Client: What is the target, and where does the binder sit on it?

Consultant: It is KdsC, a bacterial 3-deoxy-D-manno-octulosonate 8-phosphate phosphatase. The site covers a helix near its N-terminus, the glycine-rich loop leading into it, and neighbouring helices and a loop from later in the chain. Every structure and binding outcome here is computed; none is measured.

Client: The target sequence is: MTSPNGINGSGMEAAGKILASARKVRLVAFDVDGVLTDGKVSYTSSGEEIKSFNVRDGHAIRLARRAGLTVAFITGRKSPMVDIRAMDLGVEHVFQGVKDKIVVLDSLLSTLGLDHSQVAYMGDDLVDLPVLLKVGLGCAVADAPLEVRDRAAIVFDSPGGCGAARDLIVFILKAQNMWDSILKRYL

The starting antibody Fv, numbered sequentially along each chain, is: VH: QVQLLQGGAGLLKPSETLSLTCAVYGGTESLFSRSWIRQPPGKGLEWIGEIRNNGFTNYNPSLESRISISVDTSKNQVFLRVRFVTAADTAVYFCSGVGIDISDFRILHIWGQGTMVTVSS VL: DIVMTQSPLSLPVTPGEPASISCRSSQSSEEDDDESFVVWYLQKPGQAPHLLIYLADTLASGVPGRFSGSGSGTDFTLKISRVEVEDVGVYYCMQFLNNLYTFGQGTKLEIK

Computed backbone of the complex, before any changes:
């Protein structure tokens, strides 16, 4: 059984492995509903679905891409708003209607020439567990169910759609010593 | 910032049970484990054991039959019990916690102030 | 049984000069793809220990750059490029191996 810290062994070893994994990350993959959104489903009076995305998460995704990280969205739902958001952010790897997220991730890794140790994945629900448990850095949003939080390597402080994706990206950029250089562009 | 505050000081008689507490301030979600370490007067450090967030315990084999470490998550406290103490258990007892510092994302390893425990001869 | 042996046990140093402390494990941590989790602590007089270095070579937050760590296998070294008066205290190495935390005996650094 993997602990809530995601690694068997001492607390010091677990913390060290989380930081070492963050340094290896080349692909940051996100669930959409409940991670990039707050998980609510909204409709207009004409029955059209609305999704709301967080602008701070969006800016962080652009920063990650500029830093040379690949970003992907992997979602079980199909939604044109996800394609619009991905296009707006320049995210080229968008997989919708996915029944088995680990199979899609494995296919993407083959295409990119990466392995699971180079992946950070953020999820919010039970369907994310097969991916969370296999990737180098399996992450959960603050408002994920206990079963998911207990098995993620890291649970970030922000809830889904409220900065959680930004939290993960900033963590990775700091672990890779890129954050100070990025910040200087704005000072 | 996460900090640890230890409770009590102790004069014990041989064969009594040592009980120590350690309270965590500032947020427990940043700590992956908590540990107890002791230092006899004028001597080096000896690890006693640790407890992980999932309840897994790992004890020093030389002490395992006499110790237990537990956590009260509602009060954010960790406890040490050492049964059947002797004069050899006289030491300063430290609690410590390991996590990741959220300000710079490096390993955080914090220690309590220490509790002097004396077991009479 | 795993034993961590520190050398020297006493280290008088003139401020401004370098210092080096070695730590040798009786058992290699590179066995079976296990990584060496070697840690260095400083215990200043009257205080609890505090973390200097983890993963053998990585400085903890707030630790001055004059400290460095190195080593692999069974041999590990802590170096101070220029000792300052505030560096006085007892230095401990510690290894996590086979579910055991094992401390070295300590090295007392003193000003001459």
């Amino acid at each position: 059984m993997t602990s809530p810290n995601g690694i068997n062994g001492s607390g010091m070893e677990a913390a060290g492995k989380i930081l070492a994994s963050a340094r290896k990350v080349r692909l940051v993959a996100f669930d959409v509903d409940g991670v990039l959104t707050d998980g609510k489903v909204s409709y207009t009076s004409s029955g059209e679905e609305i999704k709301s995305f967080n602008v701070r998460d969006g800016h962080a995704i652009r920063l990650a891409r500029r830093a040379g990280l690949t970003v992907a969205f992997i979602t079980g739902r199909k939604s044109p708003m996800v394609d619009i958001r991905a296009m707006d952010l320049g995210v080229e790897h968008v997989f919708q209607g996915v029944k088995d997220k680990i199979v899609v991730l494995d296919s993407l890794l083959s295409t990119l020439g990466l392995d699971h140790s180079q992946v950070a994945y953020m999820g919010d629900d039970l369907v994310d567990l097969p991916v969370l448990l296999k990737v180098g850095l399996g992450c959960a949003v603050a408002d994920a169910p206990l079963e998911v939080r207990d098995r993620a390597a890291i649970v970030f402080d922000s809830p889904g759609g409220c900065g959680a994706a930004r939290d993960l990206i900033v963590f990775i950029l700091k672990a890779q010593n890129m954050w100070d250089s990025i910040l200087k562009r704005y000072l | 910032q996460v900090q640890l505050l230890q409770g009590g000081a102790g004069l014990l008689k041989p064969s009594e049970t040592l009980s120590l507490t350690c309270a965590v301030y500032g947020g427990t979600e940043s700590l992956f484990s908590r540990s107890w370490i002791r230092q006899p007067p004028g001597k080096g450090l000896e690890w006693i054991g640790e407890i992980r967030n999932n309840g897994f315990t790992n004890y020093n084999p030389s002490l395992e039959s006499r110790i237990s470490i537990s956590v009260d998550t509602s009060k954010n406290q960790v406890f040490l019990r050492v049964r059947f103490v002797t004069a050899a258990d006289t030491a300063v007892y430290f609690c410590s916690g390991v996590g990741i510092d959220i300000s710079d994302f490096r390993i955080l390893h914090i220690w309590g102030q220490g509790t002097m425990v004396t077991v009479s001869s | 049984d795993i034993v961590m042996t520190q050398s020297p046990l006493s280290l008088p140093v003139t401020p401004g000069e370098p210092a080096s402390i070695s730590c040798r494990s009786s058992q290699s941590s590179e066995e079976d793809d296990d990584e060496s989790f070697v840690v260095w602590y400083l215990q200043k007089p009257g205080q609890a220990p505090h973390l200097l270095i983890y993963l053998a070579d990585t400085l903890a937050s707030g630790v001055p750059g004059r400290f460095s760590g190195s080593g692999s296998g069974t041999d590990f070294t802590l170096k101070i490029s220029r000792v300052e008066v505030e560096d006085v205290g007892v230095y401990y190495c510690m290894q996590f191996l086979n579910n055991l935390y094992t401390f070295g005996q300590g090295t007392k650094l003193e000003i001459k």

In the first round, what is the expected outcome of heavy-chain I100K?

Consultant: Probably diminished binding, so the start remains the working design. I100, in CDR-H3, rests against the target's A15, I18 and L19. With lysine, the model finds no reliable placement, plausibly because this hydrophobic patch offers a buried charge no partner.

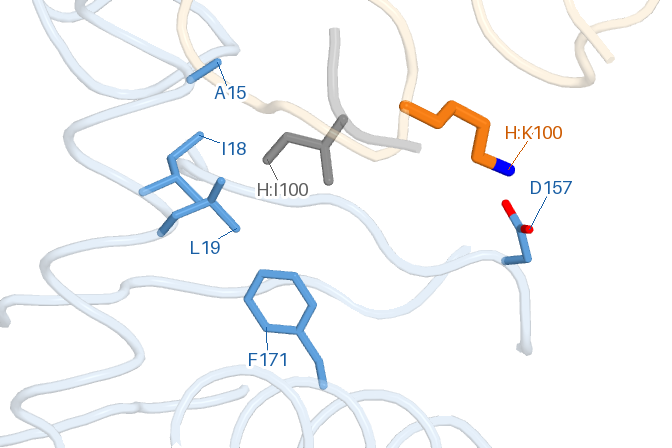
Heavy-chain I100K laid onto the earlier pose near target A15, I18 and L19, with the old side chain gray, the new one orange and target residues blue. Here and below, any dashes link polar atoms that lie close in one sampled model; a bond that most other predictions lack is treated as absent in the text.

Client: What would you expect heavy-chain F32L+N53R to do to binding?

Consultant: Probably strengthen it, so both mutations enter the working design. In CDR-H1, leucine keeps phenylalanine's contacts with target A15 and I18 and adds A14. In CDR-H2, N53 has no consistent partner, whereas the longer arginine hydrogen-bonds to the backbone of target A152 and A153. Either change could account for the gain.

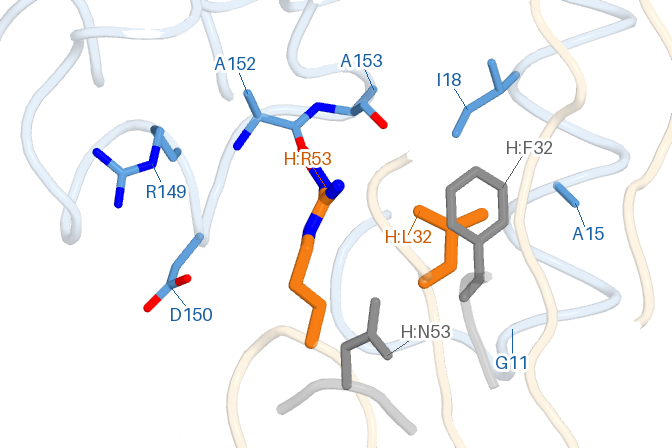
Heavy-chain F32L+N53R with target A15, I18, A152 and A153.

Client: Would heavy-chain L32I+R53L hurt how this binder sticks?

Consultant: Yes, it's predicted to hurt badly, and we keep the working design. No dependable complex emerges. Leucine cannot make R53's side-chain hydrogen bonds, and isoleucine, branching nearer the backbone, may fit A14, A15 and I18 less well. The two effects can't be separated.

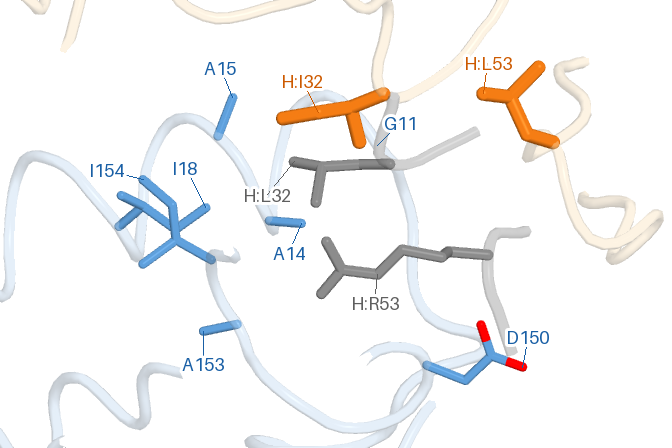
Heavy-chain L32I+R53L with target A14, A15, I18 and A153.

Client: Give me a call on heavy-chain I102T + light-chain F37Y: keep, cut or indifferent?

Consultant: Keep both; predicted binding improves. In CDR-H3, I102 touches target F156 and F171, while threonine retains only F156. In CDR-L1, tyrosine lies against target E13 just as phenylalanine does. Elsewhere, light-chain Y101 gains a hydrogen bond to the target's M12 backbone. The mutated residues' own contacts don't explain the improvement.

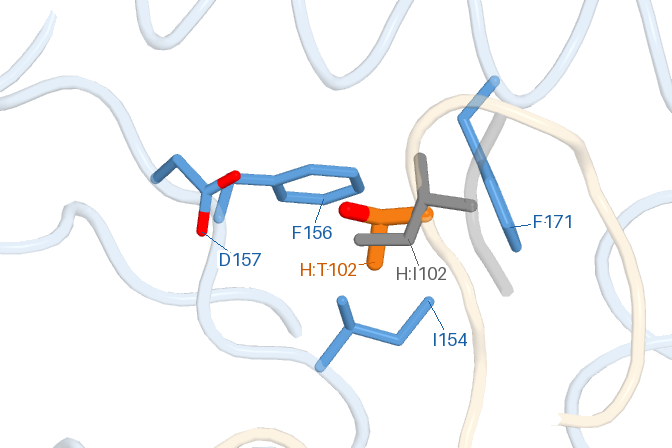
Heavy-chain I102T with target F156 and F171.

Client: Is binding diminished in the light-chain F96A variant?

Consultant: No, it is predicted to be enhanced, and A96 carries forward. This CDR-L3 position trades target S10 and E13 for M12. Heavy-chain R52 gains a hydrogen bond to the I7 backbone and light-chain N99 meets G9, though hydrogen bonds from heavy-chain S33 and light-chain Y101 to G11 and S10 go. Removing the ring may let the target's loop settle more comfortably.

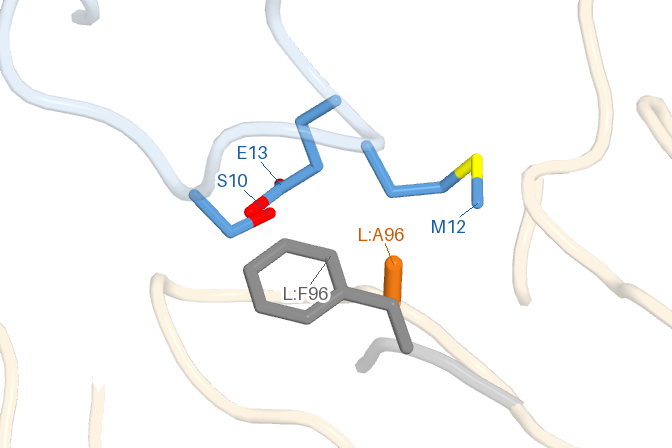
Light-chain F96A with target S10, M12 and E13.

Client: True or false: heavy-chain S33L+F56L+V98L makes a weaker binder.

Consultant: True, far weaker in the prediction, so none is kept. Position 33 in CDR-H1 goes from grazing target G11 to pressing on it, 56 in CDR-H2 loses its contact with N8, and 98 in CDR-H3 still meets G11 and M12. Heavy-chain R53 also loses its bond to A152. Crowding at G11 or the missing aromatic ring could be responsible.

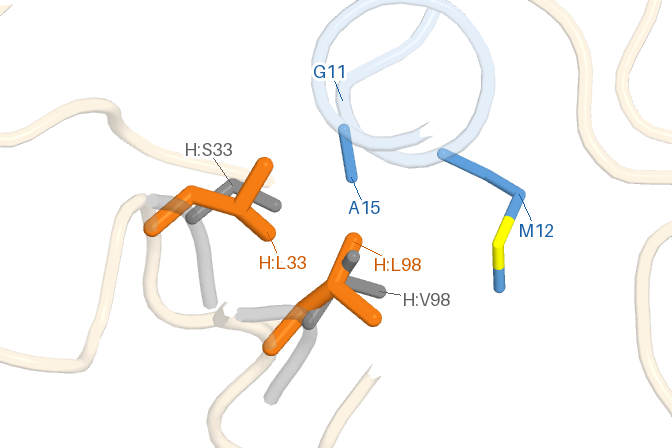
Heavy-chain V98L and S33L with target G11, M12 and A15.

Client: What outcome do you expect from heavy-chain F105V?

Consultant: Probably improved binding, and V105 joins the working design. The CDR-H3 phenylalanine spans target L19, A22, R23, F171 and A175. Valine covers a more compact patch of F171, K174 and A175. A smaller side chain may seat more easily against that helix; touching more residues need not mean a better fit.

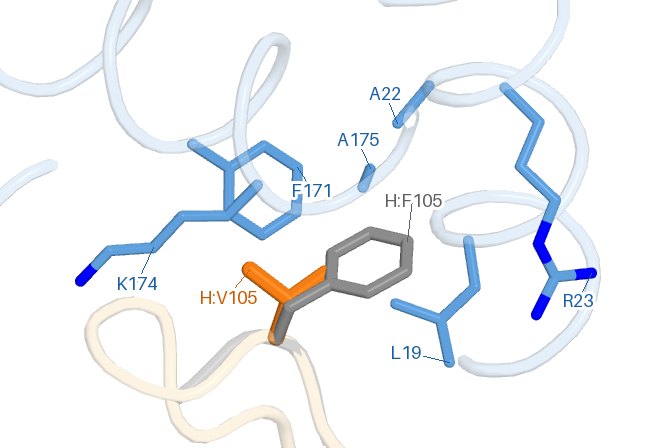
Heavy-chain F105V with target L19, R23, F171, K174 and A175.

Client: What would heavy-chain I107W do to binding strength, if anything?

Consultant: Probably weaken it, so I107 stays. This CDR-H3 isoleucine fits against target M12, A15 and L19; tryptophan exchanges L19 for G16. Heavy-chain E29 loses its salt bridge to R149, heavy-chain H109 leaves M12, and light-chain N98 loses a backbone hydrogen bond to E13. The large ring seems to disturb the surrounding fit.

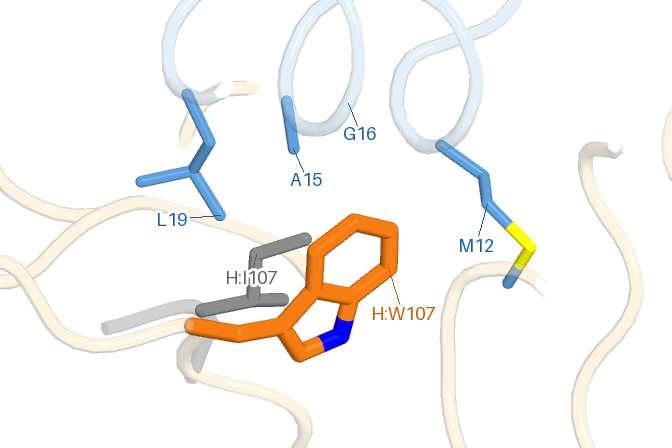
Heavy-chain I107W with target M12, A15, G16 and L19.

Client: Would light-chain N99Y hurt?

Consultant: No, likely no real effect, and the working design stands. N99 in CDR-L3 touches target G9 and hydrogen-bonds with S10 and E13. Tyrosine keeps only G9, but light-chain A96 picks up a hydrogen bond to S10 and light-chain L97 leans on E13, which may compensate.

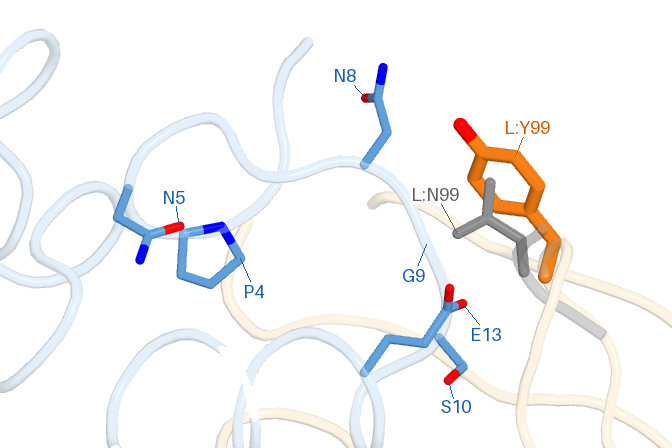
Light-chain N99Y with target G9, S10 and E13.

Client: Keep, cut or indifferent on light-chain L97R?

Consultant: Indifferent; predicted binding is flat, so we stay with L97. Arginine could in principle pair with target E13, but like leucine it only brushes that residue from CDR-L3. An opposite charge nearby doesn't guarantee a salt bridge.

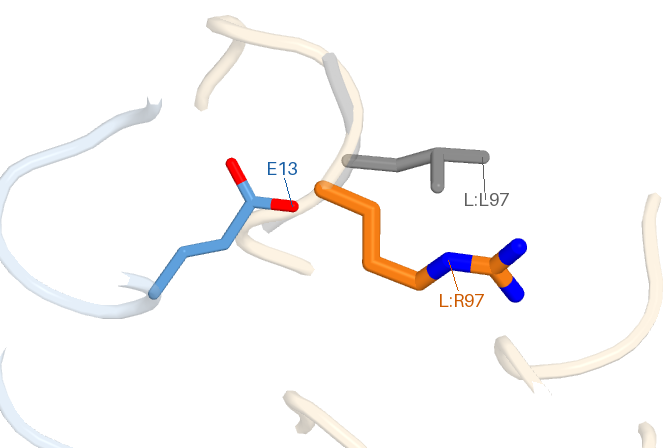
Light-chain L97R with target E13.

Client: Is binding diminished with heavy-chain L32E?

Consultant: Yes, greatly diminished in the model, so it is dropped. Leucine covers target A14, A15 and I18, while the glutamate variant has no trustworthy binding arrangement. These nonpolar side chains presumably cannot repay the cost of stripping water from a carboxylate.

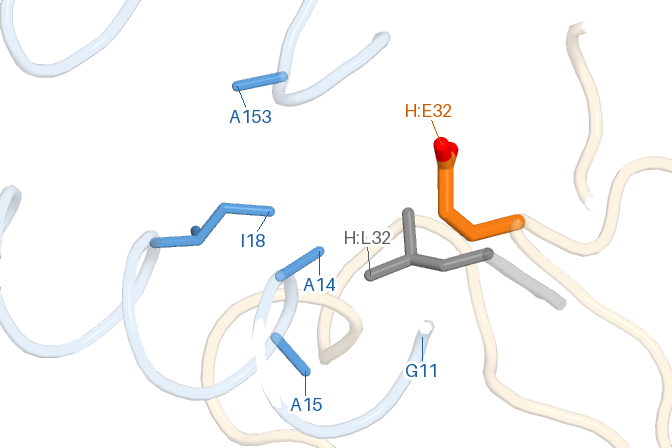
Heavy-chain L32E laid onto the earlier pose near target A14, A15 and I18.

Client: True or false: heavy-chain L32P weakens binding.

Consultant: True, it is predicted to become much weaker, and L32 remains. Proline holds none of leucine's contacts with that helix, and the binder shifts, losing the bridge from heavy-chain E29 to target R149 and light-chain N99's contact with G9. Proline has less reach and restricts the backbone, so it may also reshape CDR-H1.

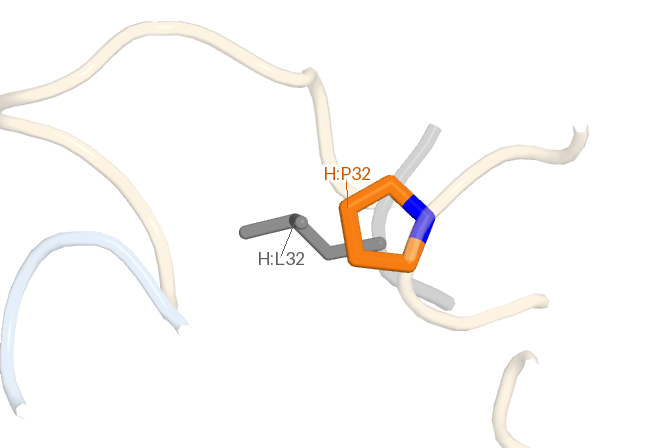
Heavy-chain L32P, with the old binder laid onto the new pose and no target residue near enough to draw.

Client: What is the expected outcome of heavy-chain E29I+T57I+V98I?

Consultant: Probably improved binding, and all three carry forward. Position 29 in CDR-H1 gives up its salt bridge to target R149, 57 in CDR-H2 has no lasting contact either way, and I98 meets G11 and M12 as valine does. Heavy-chain R53 gains D150 and light-chain E31 gains E13, while heavy-chain L32 and H109 lose A14 and M12. Isoleucine may fill the space at 98 better, but the contacts don't single out a cause.

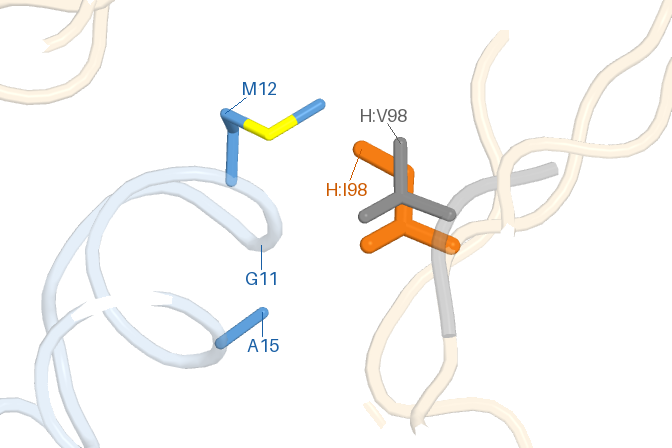
Heavy-chain V98I with target G11, M12 and A15.

Client: What would you expect heavy-chain V105N + light-chain D32S to do?

Consultant: Probably nothing, so neither is adopted. Asparagine gives up valine's contacts with target K174 and A175 but stays on F171 and hydrogen-bonds to its backbone, perhaps an even trade. Light-chain position 32, in CDR-L1, doesn't consistently reach the target with either residue.

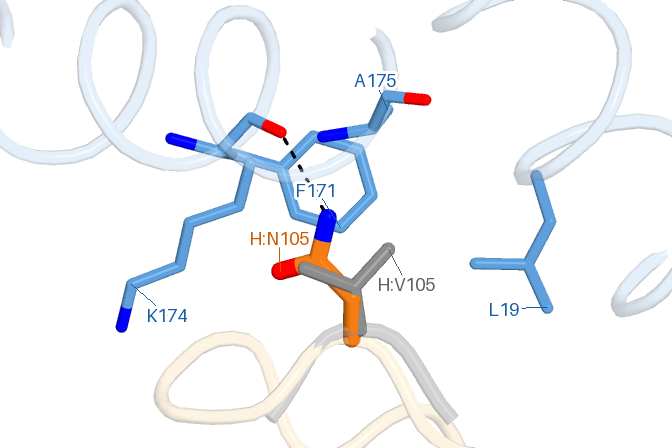
Heavy-chain V105N with target F171, K174 and A175.

Client: Would heavy-chain L32F+R52N + light-chain Y37F hurt?

Consultant: Yes, it's predicted to hurt, and the working design is unchanged. The phenylalanines keep their positions' contacts, adding target A14 at heavy-chain 32 and K17 at light-chain 37. But R52 in CDR-H2 hydrogen-bonds to the backbone of I7 and G9, which the shorter asparagine scarcely reaches, and heavy-chain R53 loses R149 and D150. Those losses are a plausible cause, though both reversions undo parts of earlier favorable rounds.

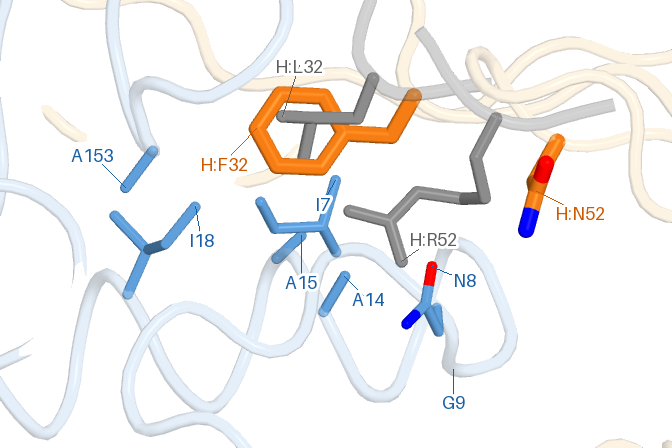
Heavy-chain R52N and L32F with target I7, G9, A15 and I18.

Client: Your call on heavy-chain L32F+S103V + light-chain Y101K?

Consultant: Cut all three; predicted binding worsens. F32 adds target G11 and A14, and position 103 in CDR-H3 keeps its backbone hydrogen bond to K174. In CDR-L3, Y101 lies against S10 and M12 and hydrogen-bonds to the backbone of G11 and M12, whereas lysine merely skims S10. Heavy-chain E50 also loses S10 and G11. I suspect the missing tyrosine, but it isn't tested alone.

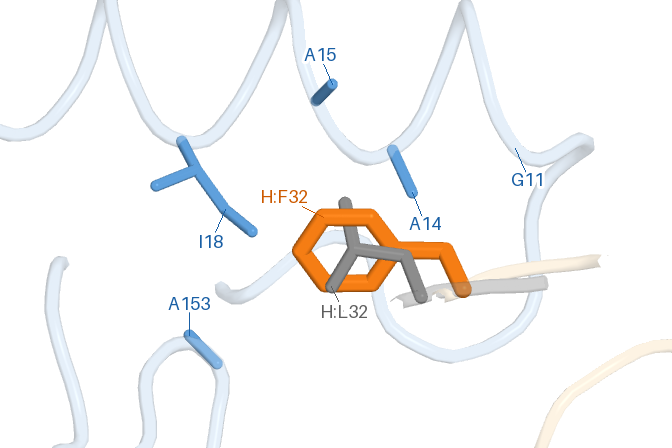
Heavy-chain L32F with target G11, A14, A15 and I18.

Client: Which design comes out best overall?

Consultant: The one carrying heavy-chain E29I+F32L+N53R+T57I+V98I+I102T+F105V and light-chain F37Y+F96A. It is predicted to bind far better than the start, with a confidently modelled interface.

Its sequence is: VH: QVQLLQGGAGLLKPSETLSLTCAVYGGTISLLSRSWIRQPPGKGLEWIGEIRRNGFINYNPSLESRISISVDTSKNQVFLRVRFVTAADTAVYFCSGIGIDTSDVRILHIWGQGTMVTVSS VL: DIVMTQSPLSLPVTPGEPASISCRSSQSSEEDDDESYVVWYLQKPGQAPHLLIYLADTLASGVPGRFSGSGSGTDFTLKISRVEVEDVGVYYCMQALNNLYTFGQGTKLEIK

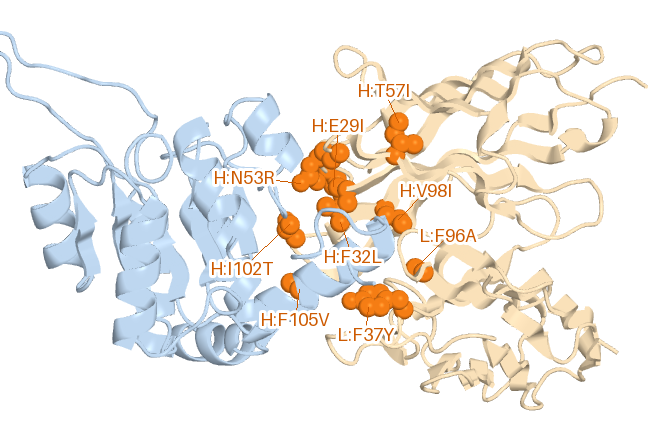
The whole final complex, with the target pale blue, the binder pale orange and side chains that differ from the start as orange spheres.

Client: So what does this target want from a binder?

Consultant: The predictions favor medium-sized aliphatic side chains over target M12, A15, I18 and L19, supplied by heavy-chain L32, I98, I100 and I107, with a small light-chain A96 beside M12. Around F156, F171 and A175, they favor compact residues such as heavy-chain T102 and V105, and some polarity is tolerated.

They also favor hydrogen bonds to exposed target backbone: heavy-chain R52 to I7 and G9, heavy-chain R53 to R149, A152 and A153, and heavy-chain E50 and light-chain Y101 around G11. That support is less direct, since none of these positions changes alone.

What to avoid, by these predictions, is charge on the hydrophobic patch at heavy-chain 32 or 100, proline at heavy-chain 32, and large rings at heavy-chain 105, heavy-chain 107 or light-chain 96. A close fit appears to matter more here than added bulk.